Designing a minibinder against a PadR-domain protein from Caldisphaera

Target, the PadR N-terminal domain-containing transcription regulator: MVSNFMKIQEDEETQLKGAKAYRESLLYLVLRILAEKPSHGYEIMKKIEEMTHGRWKPAAGTLYPLLDNMQNEGLIEIKSYEQEGVRGGKKIVYSLTFNGWLMLKDQLINKISIYTSMINYIIMGGIDAMRRQGFENESEEVCNTLKEWLNKLDLELEGYCKK

Starting binder, 78 residues: DDDEEEVADKILDTAGFLMIDLSIFADDEEEAKNIVKAISKKSKSQVDSSSISKSTKKKAVKIVDYLENVVVPKIFDQ

The two are predicted to dock like this:
């Protein structure tokens, strides 16, 4: 009951943390889309919807301020202006700058770190708990299963990564 | 102090990124909802077990609830 009352009045810190998470996830998708092809805002919105199986349809009022910020930060640049249809206005086509490509690299490395952290907290934490409670055979089965999956991934990456 | 806020911030940043990343690439909306609920539960457990003040734990749990109940649904309602 008290928690429902508190939902009406969100403080500034809570709102800033939520906005940060939303913004950074959207930023990554924009970088990914522009890495494949220079695009205008509507194309970016449609590709985000496609990549997320229709789950994320960012509004223009959210996406265009993000694009402006990314341009001011030097991550993207205006490549060209294109006419959209016979009666459409000109569309700004964006592309990644060199720093935009570096940011994409950094975001991909960060995602690896985040997903590795999830493995550590969920899987290895579970193995540790089972060991502490004396379930040694069971915990080692989980540990070996994880090792087998990591070995399979490593082999796939050998053919994928060009060292 | 600053170390306490840094511990809480790391838990919250991880929770936010995981909730959004895993929910938007889930196979369907029900799977996304279950993933978000699981991450919320785990994040609250991490907060509870942390060496931080009760006041900081309360603020962190509030932010986890905001991520789960406001931020993630905002993505799907668009």
């Amino acid at each position: 009951m008290v928690s429902n009352f508190m939902k009406i009045q969100e403080d500034e810190e809570t709102q800033l943390k939520g906005a940060k998470a939303y913004r950074e996830s959207l930023l990554y998708l924009v970088l990914r889309i522009l890495a494949e092809k220079p695009s205008h805002g509507y194309e970016i919105m449609k590709k985000i919807e496609e990549m997320t199986h229709g789950r994320w349809k960012p509004a223009a009022g959210t996406l265009y301020p993000l694009l402006d910020n990314m341009q001011n930060e030097g991550l993207i640049e205006i490549k060209s202006y294109e006419q959209e249809g016979v009666r459409g206005g000109k569309k700004i086509v964006y592309s990644l700058t060199f720093n935009g490509w570096l940011m994409l690299k950094d975001q991909l490395i960060n995602k690896i770190s985040i997903y590795t952290s999830m493995i550590n907290y969920i899987i290895m934490g579970g193995i540790d708990a089972m060991r502490r409670q004396g379930f040694e055979n069971e915990s080692e089965e989980v540990c070996n299963t994880l090792k087998e999956w990591l070995n399979k991934l490593d082999l796939e990456l050998e053919g994928y990564c060009k060292k | 102090d600053d170390d306490e806020e840094e511990v809480a911030d790391k838990i919250l940043d991880t929770a936010g990124f995981l909730m959004i990343d895993l929910s938007i690439f889930a196979d369907d909306e029900e799977e996304a909802k279950n993933i978000v609920k699981a991450i919320s539960k785990k994040s609250k457990s991490q907060v509870d077990s942390s060496s931080i003040s009760k006041s900081t734990k309360k603020k962190a749990v509030k932010i986890v609830d905001y991520l789960e109940n406001v931020v993630v649904p905002k993505i799907f309602d668009q």

The site is mostly helical, with some loops. The binder's first helix meets target K17, K20 and K111 and the hydrophobic surfaces of I114, Y115 and M118, and the following loop passes target R55. Its second helix reaches target Y121, while its third runs along the target's E10 to Y22 stretch and on toward W56.

All structures and binding effects here are computed predictions, not laboratory measurements. Each variant is made from the incumbent, the best design so far, and compared with it. Mutations always refer to binder residues.

Variant 1. D27->L changes a loop residue whose backbone hydrogen-bonds to target R55. In silico, the variant's affinity is on par with the incumbent's, so the starting design stays. Leucine keeps the same bond, which plausibly explains why such different side chains are interchangeable here.

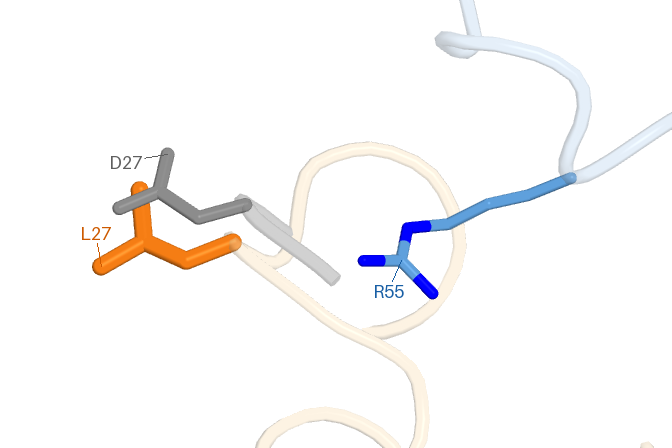
D27->L beside target R55, with the old side chain in gray, the new one in orange and the target in blue. Dashes in these pictures mark polar contacts in a single prediction; some don't hold up in repeat predictions, and the text doesn't count them.

Variant 2. F17->Q/L67->V alters a first-helix ring resting on target I114 and a third-helix leucine grazing target K17, G18 and A21. The pair yields a binder predicted to grip about as firmly as the incumbent, and is not adopted. Glutamine still meets I114 and hydrogen-bonds to target N110, but binder D13 loses its salt bridge to target K20. Gains and losses may cancel.

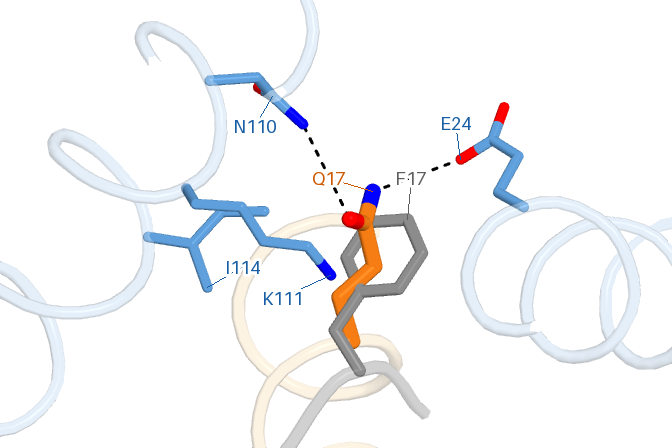
F17->Q with target E24, N110, K111 and I114.

Variant 3. L22->I/I63->K/F76->M changes residues touching target Y115 and M118, T14 and K17, and R55, respectively. With these mutations, the binder is expected to bind worse, and they are discarded. No reliable binding arrangement emerges, so contacts cannot explain the result. A lysine beside target K17 could be repelled, but that is conjecture.

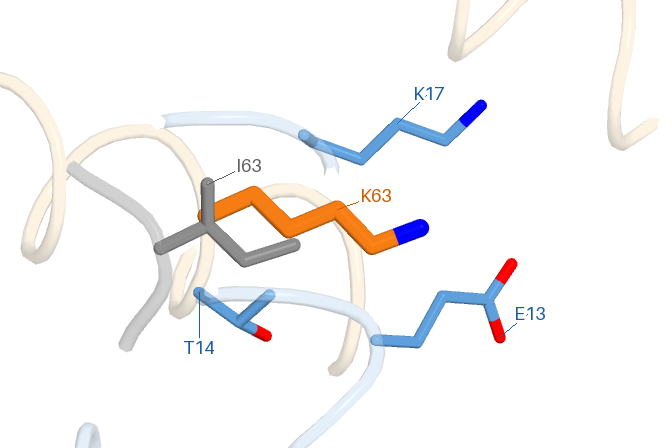
I63->K with target E13, T14 and K17.

Variant 4. K74->Y replaces a third-helix lysine that has no lasting contact with the target. The computed outcome is a gain in binding, and this becomes the incumbent. Tyrosine settles against target N4, F5 and Y22. Its ring probably helps by covering aromatic surface that the flexible, charged lysine left unused.

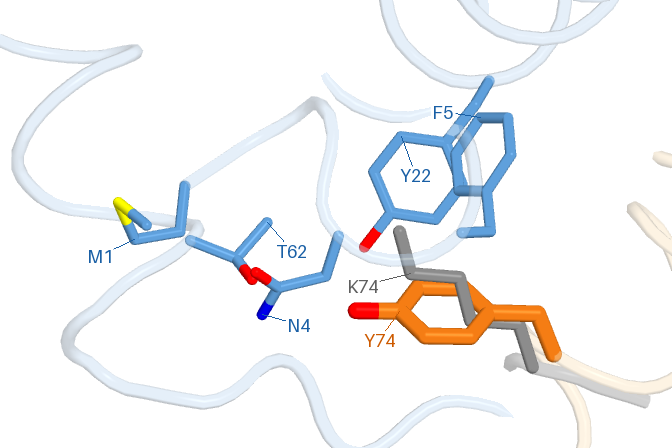
K74->Y with target N4, F5 and Y22.

Variant 5. D9->I replaces a first-helix aspartate salt-bridged to target K17. In silico, affinity declines relative to the incumbent, and D9 is retained. Isoleucine only brushes the lysine, and that slight nonpolar contact apparently cannot repay the loss of a charge pair.

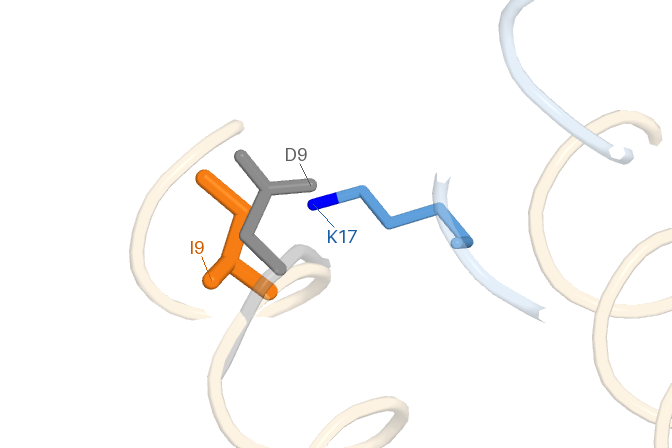
D9->I beside target K17.

Variant 6. I24->V/A38->L shortens a first-helix residue touching target T52 and W56 and enlarges a second-helix alanine with no regular partner. This yields a binder predicted to grip more firmly, and both mutations carry forward. Valine keeps both neighbors, leucine just reaches target Y121, and binder L18 gains contact with target Y115 and M118. A closer hydrophobic fit is plausible, though neither mutation can be credited alone.

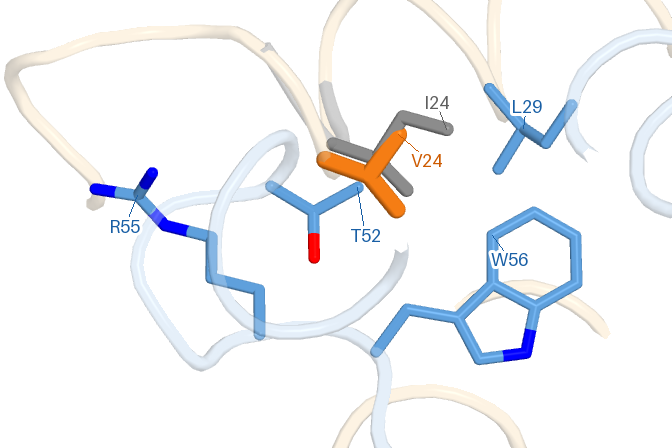
I24->V with target L29, T52, R55 and W56.

Variant 7. T14->D/D27->P/S43->Y/Y66->F spans all three helices and the loop. Beforehand, T14 touches target I114, D27 hydrogen-bonds to target H53, S43 has no stable partner, and Y66 lies against target T14, Q15 and G18. With this set, the binder is expected to bind better, and all four are kept. D14 still meets I114, while P27 and Y43 graze target R55 and S117. F66 trades Q15 for target F5 and E10, and binder K42 reaches target S117 and M118. The benefit may be spread over several small adjustments.

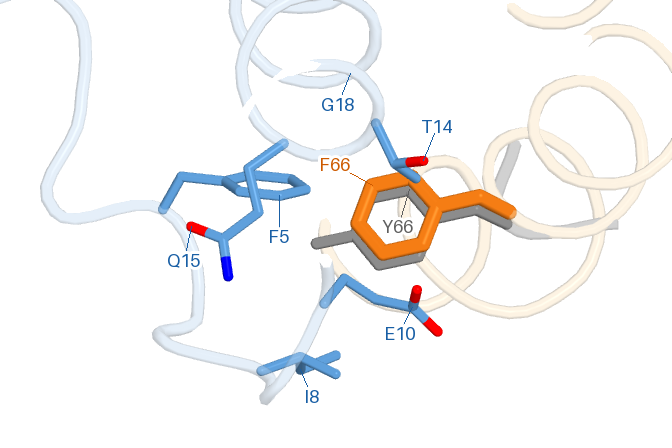
Y66->F with target F5, E10, T14, Q15 and G18.

Variant 8. V70->E/Y74->K/F76->Y changes third-helix residues that contact target I8, the N4/F5/Y22 patch and R55, respectively. The predicted outcome is a loss of binding, so the incumbent stands. Y76 still meets R55, but E70 and K74 find no steady partners. Undoing the tyrosine that helped in variant 4 probably accounts for part of the loss.

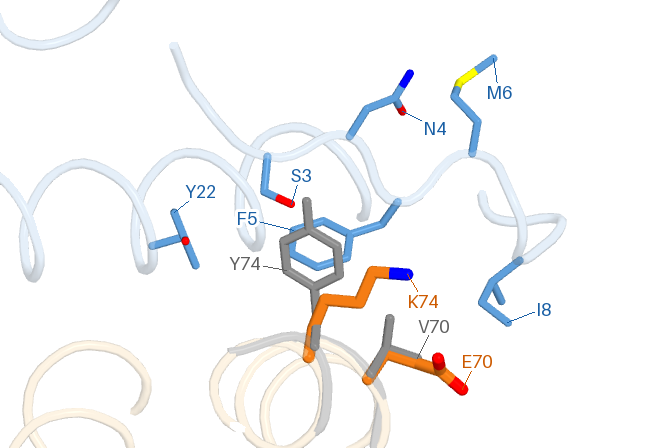
Y74->K and V70->E with target N4, F5, I8 and Y22.

Variant 9. I20->D/F76->D puts acids in place of a first-helix isoleucine nestled against target A21, S25 and W56, and the ring beside target R55. In silico, affinity falls far below the incumbent's, and the pair is dropped. The complex cannot be modelled with confidence. Burying a charge at position 20 would be costly, making it a reasonable but unproven suspect.

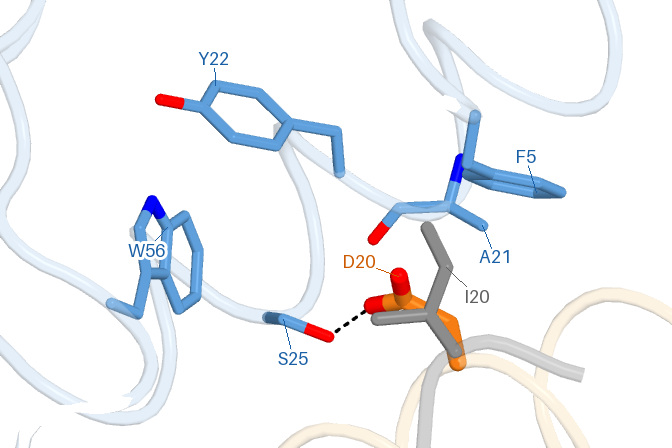
I20->D with target A21, Y22, S25 and W56.

Variant 10. F66->Y restores a hydroxyl to the third-helix ring lying against target F5, E10, T14 and G18. It yields a binder modelled to grip about as firmly as the incumbent, and F66 stays. Tyrosine exchanges F5 for target Q15. Either ring seems to serve, suggesting that the gain in variant 7 owed more to its other mutations.

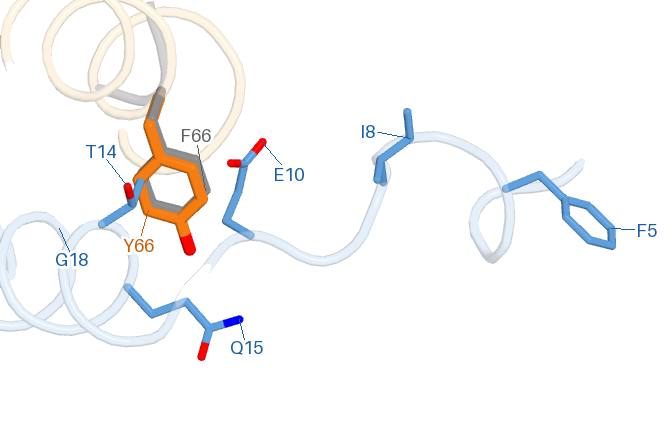
F66->Y with target F5, E10, T14, Q15 and G18.

Variant 11. F17->E places an acid where a first-helix ring touches target E24 and I114. With this mutation, the binder is predicted to bind better, and it becomes the incumbent. Glutamate preserves the I114 contact, hydrogen-bonds to target N110 and forms a salt bridge with target K111. The glutamine in variant 2 made the same hydrogen bond without an overall gain, so charge is the likely advantage, although that variant carried a second mutation.

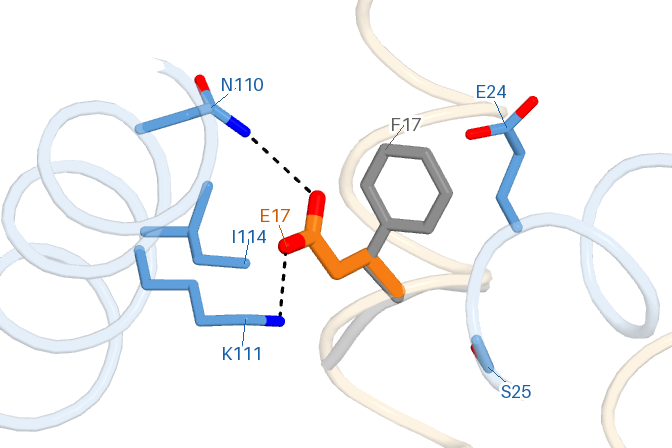
F17->E with target E24, N110, K111 and I114.

Variant 12. D9->Q/V24->I/P27->L/I75->L alters the salt bridge to target K17, the contact with target T52 and W56, a loop residue skimming target H53 and R55, and a third-helix contact with target Y22 and W56. The computed outcome is weaker binding, and none is kept. I24 and L75 retain their neighbors and L27 still skims R55, but Q9 offers K17 a hydrogen bond in place of a salt bridge. As in variant 5, losing that charge may contribute.

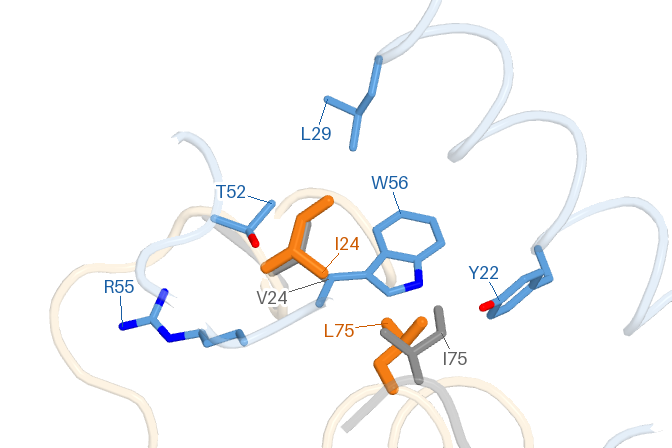
V24->I and I75->L with target Y22, T52, R55 and W56.

Variant 13. D77->N neutralizes a residue at the end of the third helix with no persistent target contact. In silico, affinity is level with the incumbent's, and D77 remains. Asparagine finds no partner either, so this position probably contributes little to the interface.

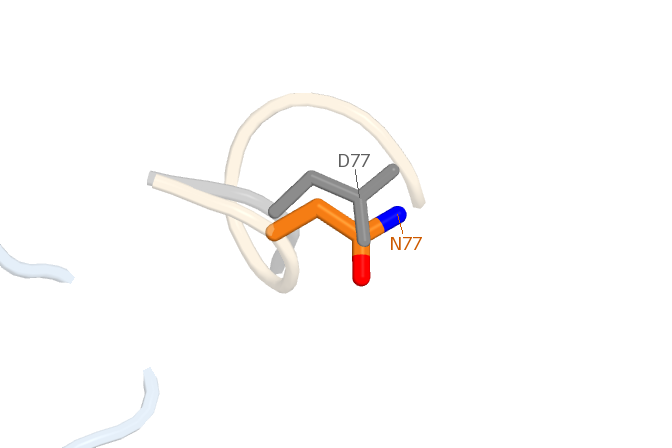
D77->N, with no target residue near enough to be drawn.

Variant 14. E17->R/L18->F/F66->M changes the glutamate engaging target N110, K111 and I114, the leucine against target I114, Y115 and M118, and the ring against target M6, E10, T14 and G18. The resulting binder is predicted to grip far less firmly and is set aside. R17 keeps only I114, F18 loses I114, and M66 keeps only T14. Binder D13 also loses its salt bridge to target K20. Charge reversal beside K111 and reduced coverage at position 66 could both be responsible.

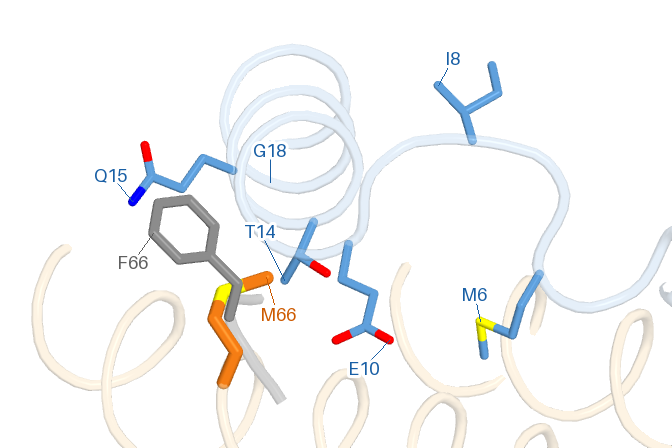
F66->M with target M6, E10, T14 and G18.

Variant 15. A26->E/I63->V changes a loop alanine whose backbone bonds to target R55 and a third-helix isoleucine touching target E13, T14 and K17. With both mutations, the binder is expected to bind about equally well, leaving the incumbent in place. E26 keeps the backbone bond but forms no salt bridge, and V63 still meets T14 and K17. The main contacts survive, which may explain the tie.

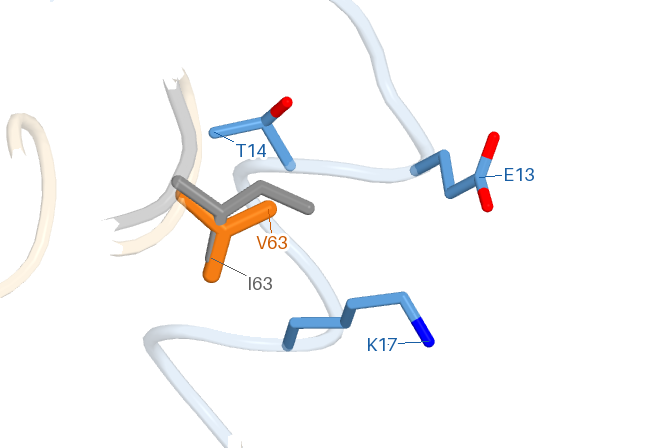
I63->V with target E13, T14 and K17.

Variant 16. D3->E/A26->V/F76->N changes a first-helix acid with no steady partner, the loop alanine bonded to target R55, and the third-helix ring touching that same arginine. The predicted outcome is stronger binding, and all three carry forward. E3 remains unengaged, while V26 and N76 preserve their predecessors' contacts. Binder P27 gains contact with target H53 and a backbone bond to R55, but it did so in variant 15 without benefit. The contacts leave this gain unexplained.

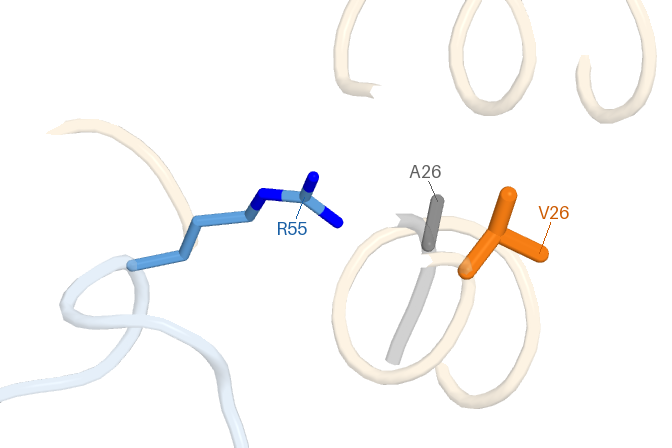
A26->V beside target R55.

Variant 17. D21->E/I39->L/F66->W changes the first-helix aspartate bonded to target K111 and Y115, a second-helix contact with target M118, and the ring against target F5, I8, E10, T14 and G18. In silico, affinity drops relative to the incumbent, which stays. E21 keeps both polar bonds, but L39 loses M118, and W66 gives up F5 and G18 while gaining target Q15. These chemically conservative swaps may simply have the wrong shapes.

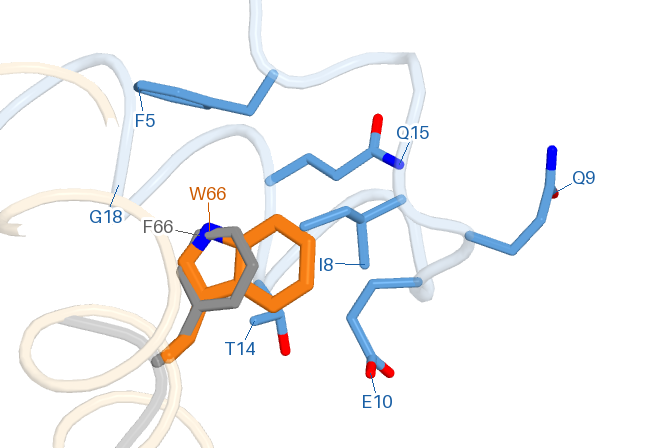
F66->W with target F5, I8, E10, T14, Q15 and G18.

Variant 18. I63->V trims the third-helix side chain touching target T14 and K17. It yields a binder computed to grip about as firmly as the incumbent, and I63 is retained. Valine keeps both contacts, as in variant 15, so the extra methyl group appears dispensable.

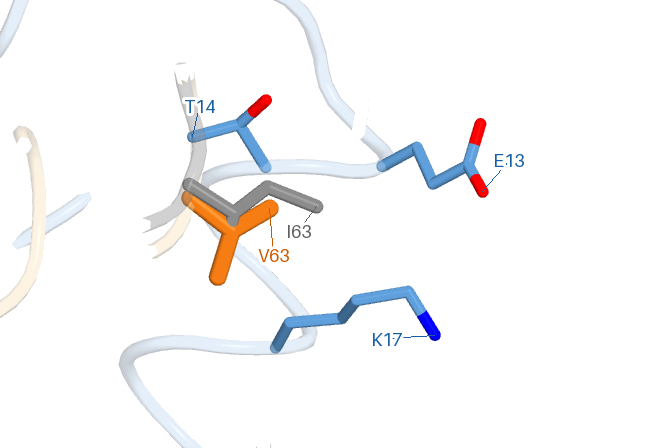
I63->V with target E13, T14 and K17.

The best design overall is variant 16, predicted to bind far better than the start and with a confidently modelled interface. It carries D3->E/T14->D/F17->E/I24->V/A26->V/D27->P/A38->L/S43->Y/Y66->F/K74->Y/F76->N.

Final binder: DDEEEEVADKILDDAGELMIDLSVFVPDEEEAKNIVKLISKKYKSQVDSSSISKSTKKKAVKIVDFLENVVVPYINDQ

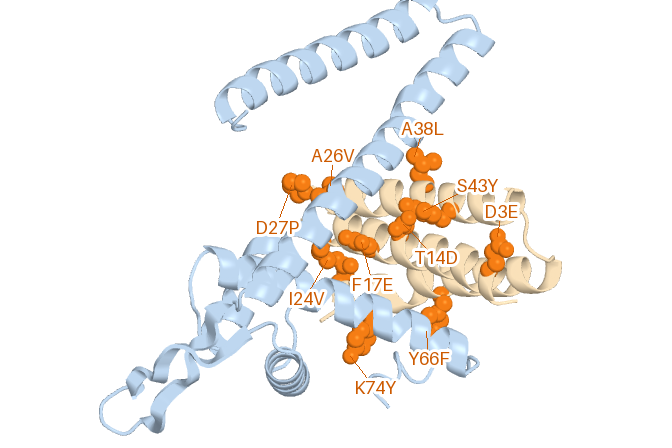
The final complex, with the target in pale blue, the binder in pale orange and side chains that differ from the start as orange spheres.

For this target, the predictions favor a first helix that presents acids to lysines: binder D9 to target K17, D13 to K20, and E17 and D21 to K111. Single mutations support the acids at positions 9 and 17 most directly. Among these charges, binder L18 and L22 cover target M118, and I20 supplies a nonpolar side chain against target A21 and S25. The second helix adds hydrophobic contact through L38 and I39, near target Y121 and M118.

On the third helix, the predictions favor tyrosine at 74 against target F5 and Y22, phenylalanine or tyrosine at 66, and isoleucine or valine at 63. Binder V70 and I75 provide further nonpolar contacts. The loop holds target R55 through its backbone and tolerates varied side chains at 26 and 27, while position 76 need not be aromatic.

The models argue against removing the acid at 9 or the ring at 74. More tentatively, since these mutations came in groups, they disfavor a positive charge at 17 or 63, an acid at 20 or 70, and methionine or tryptophan at 66.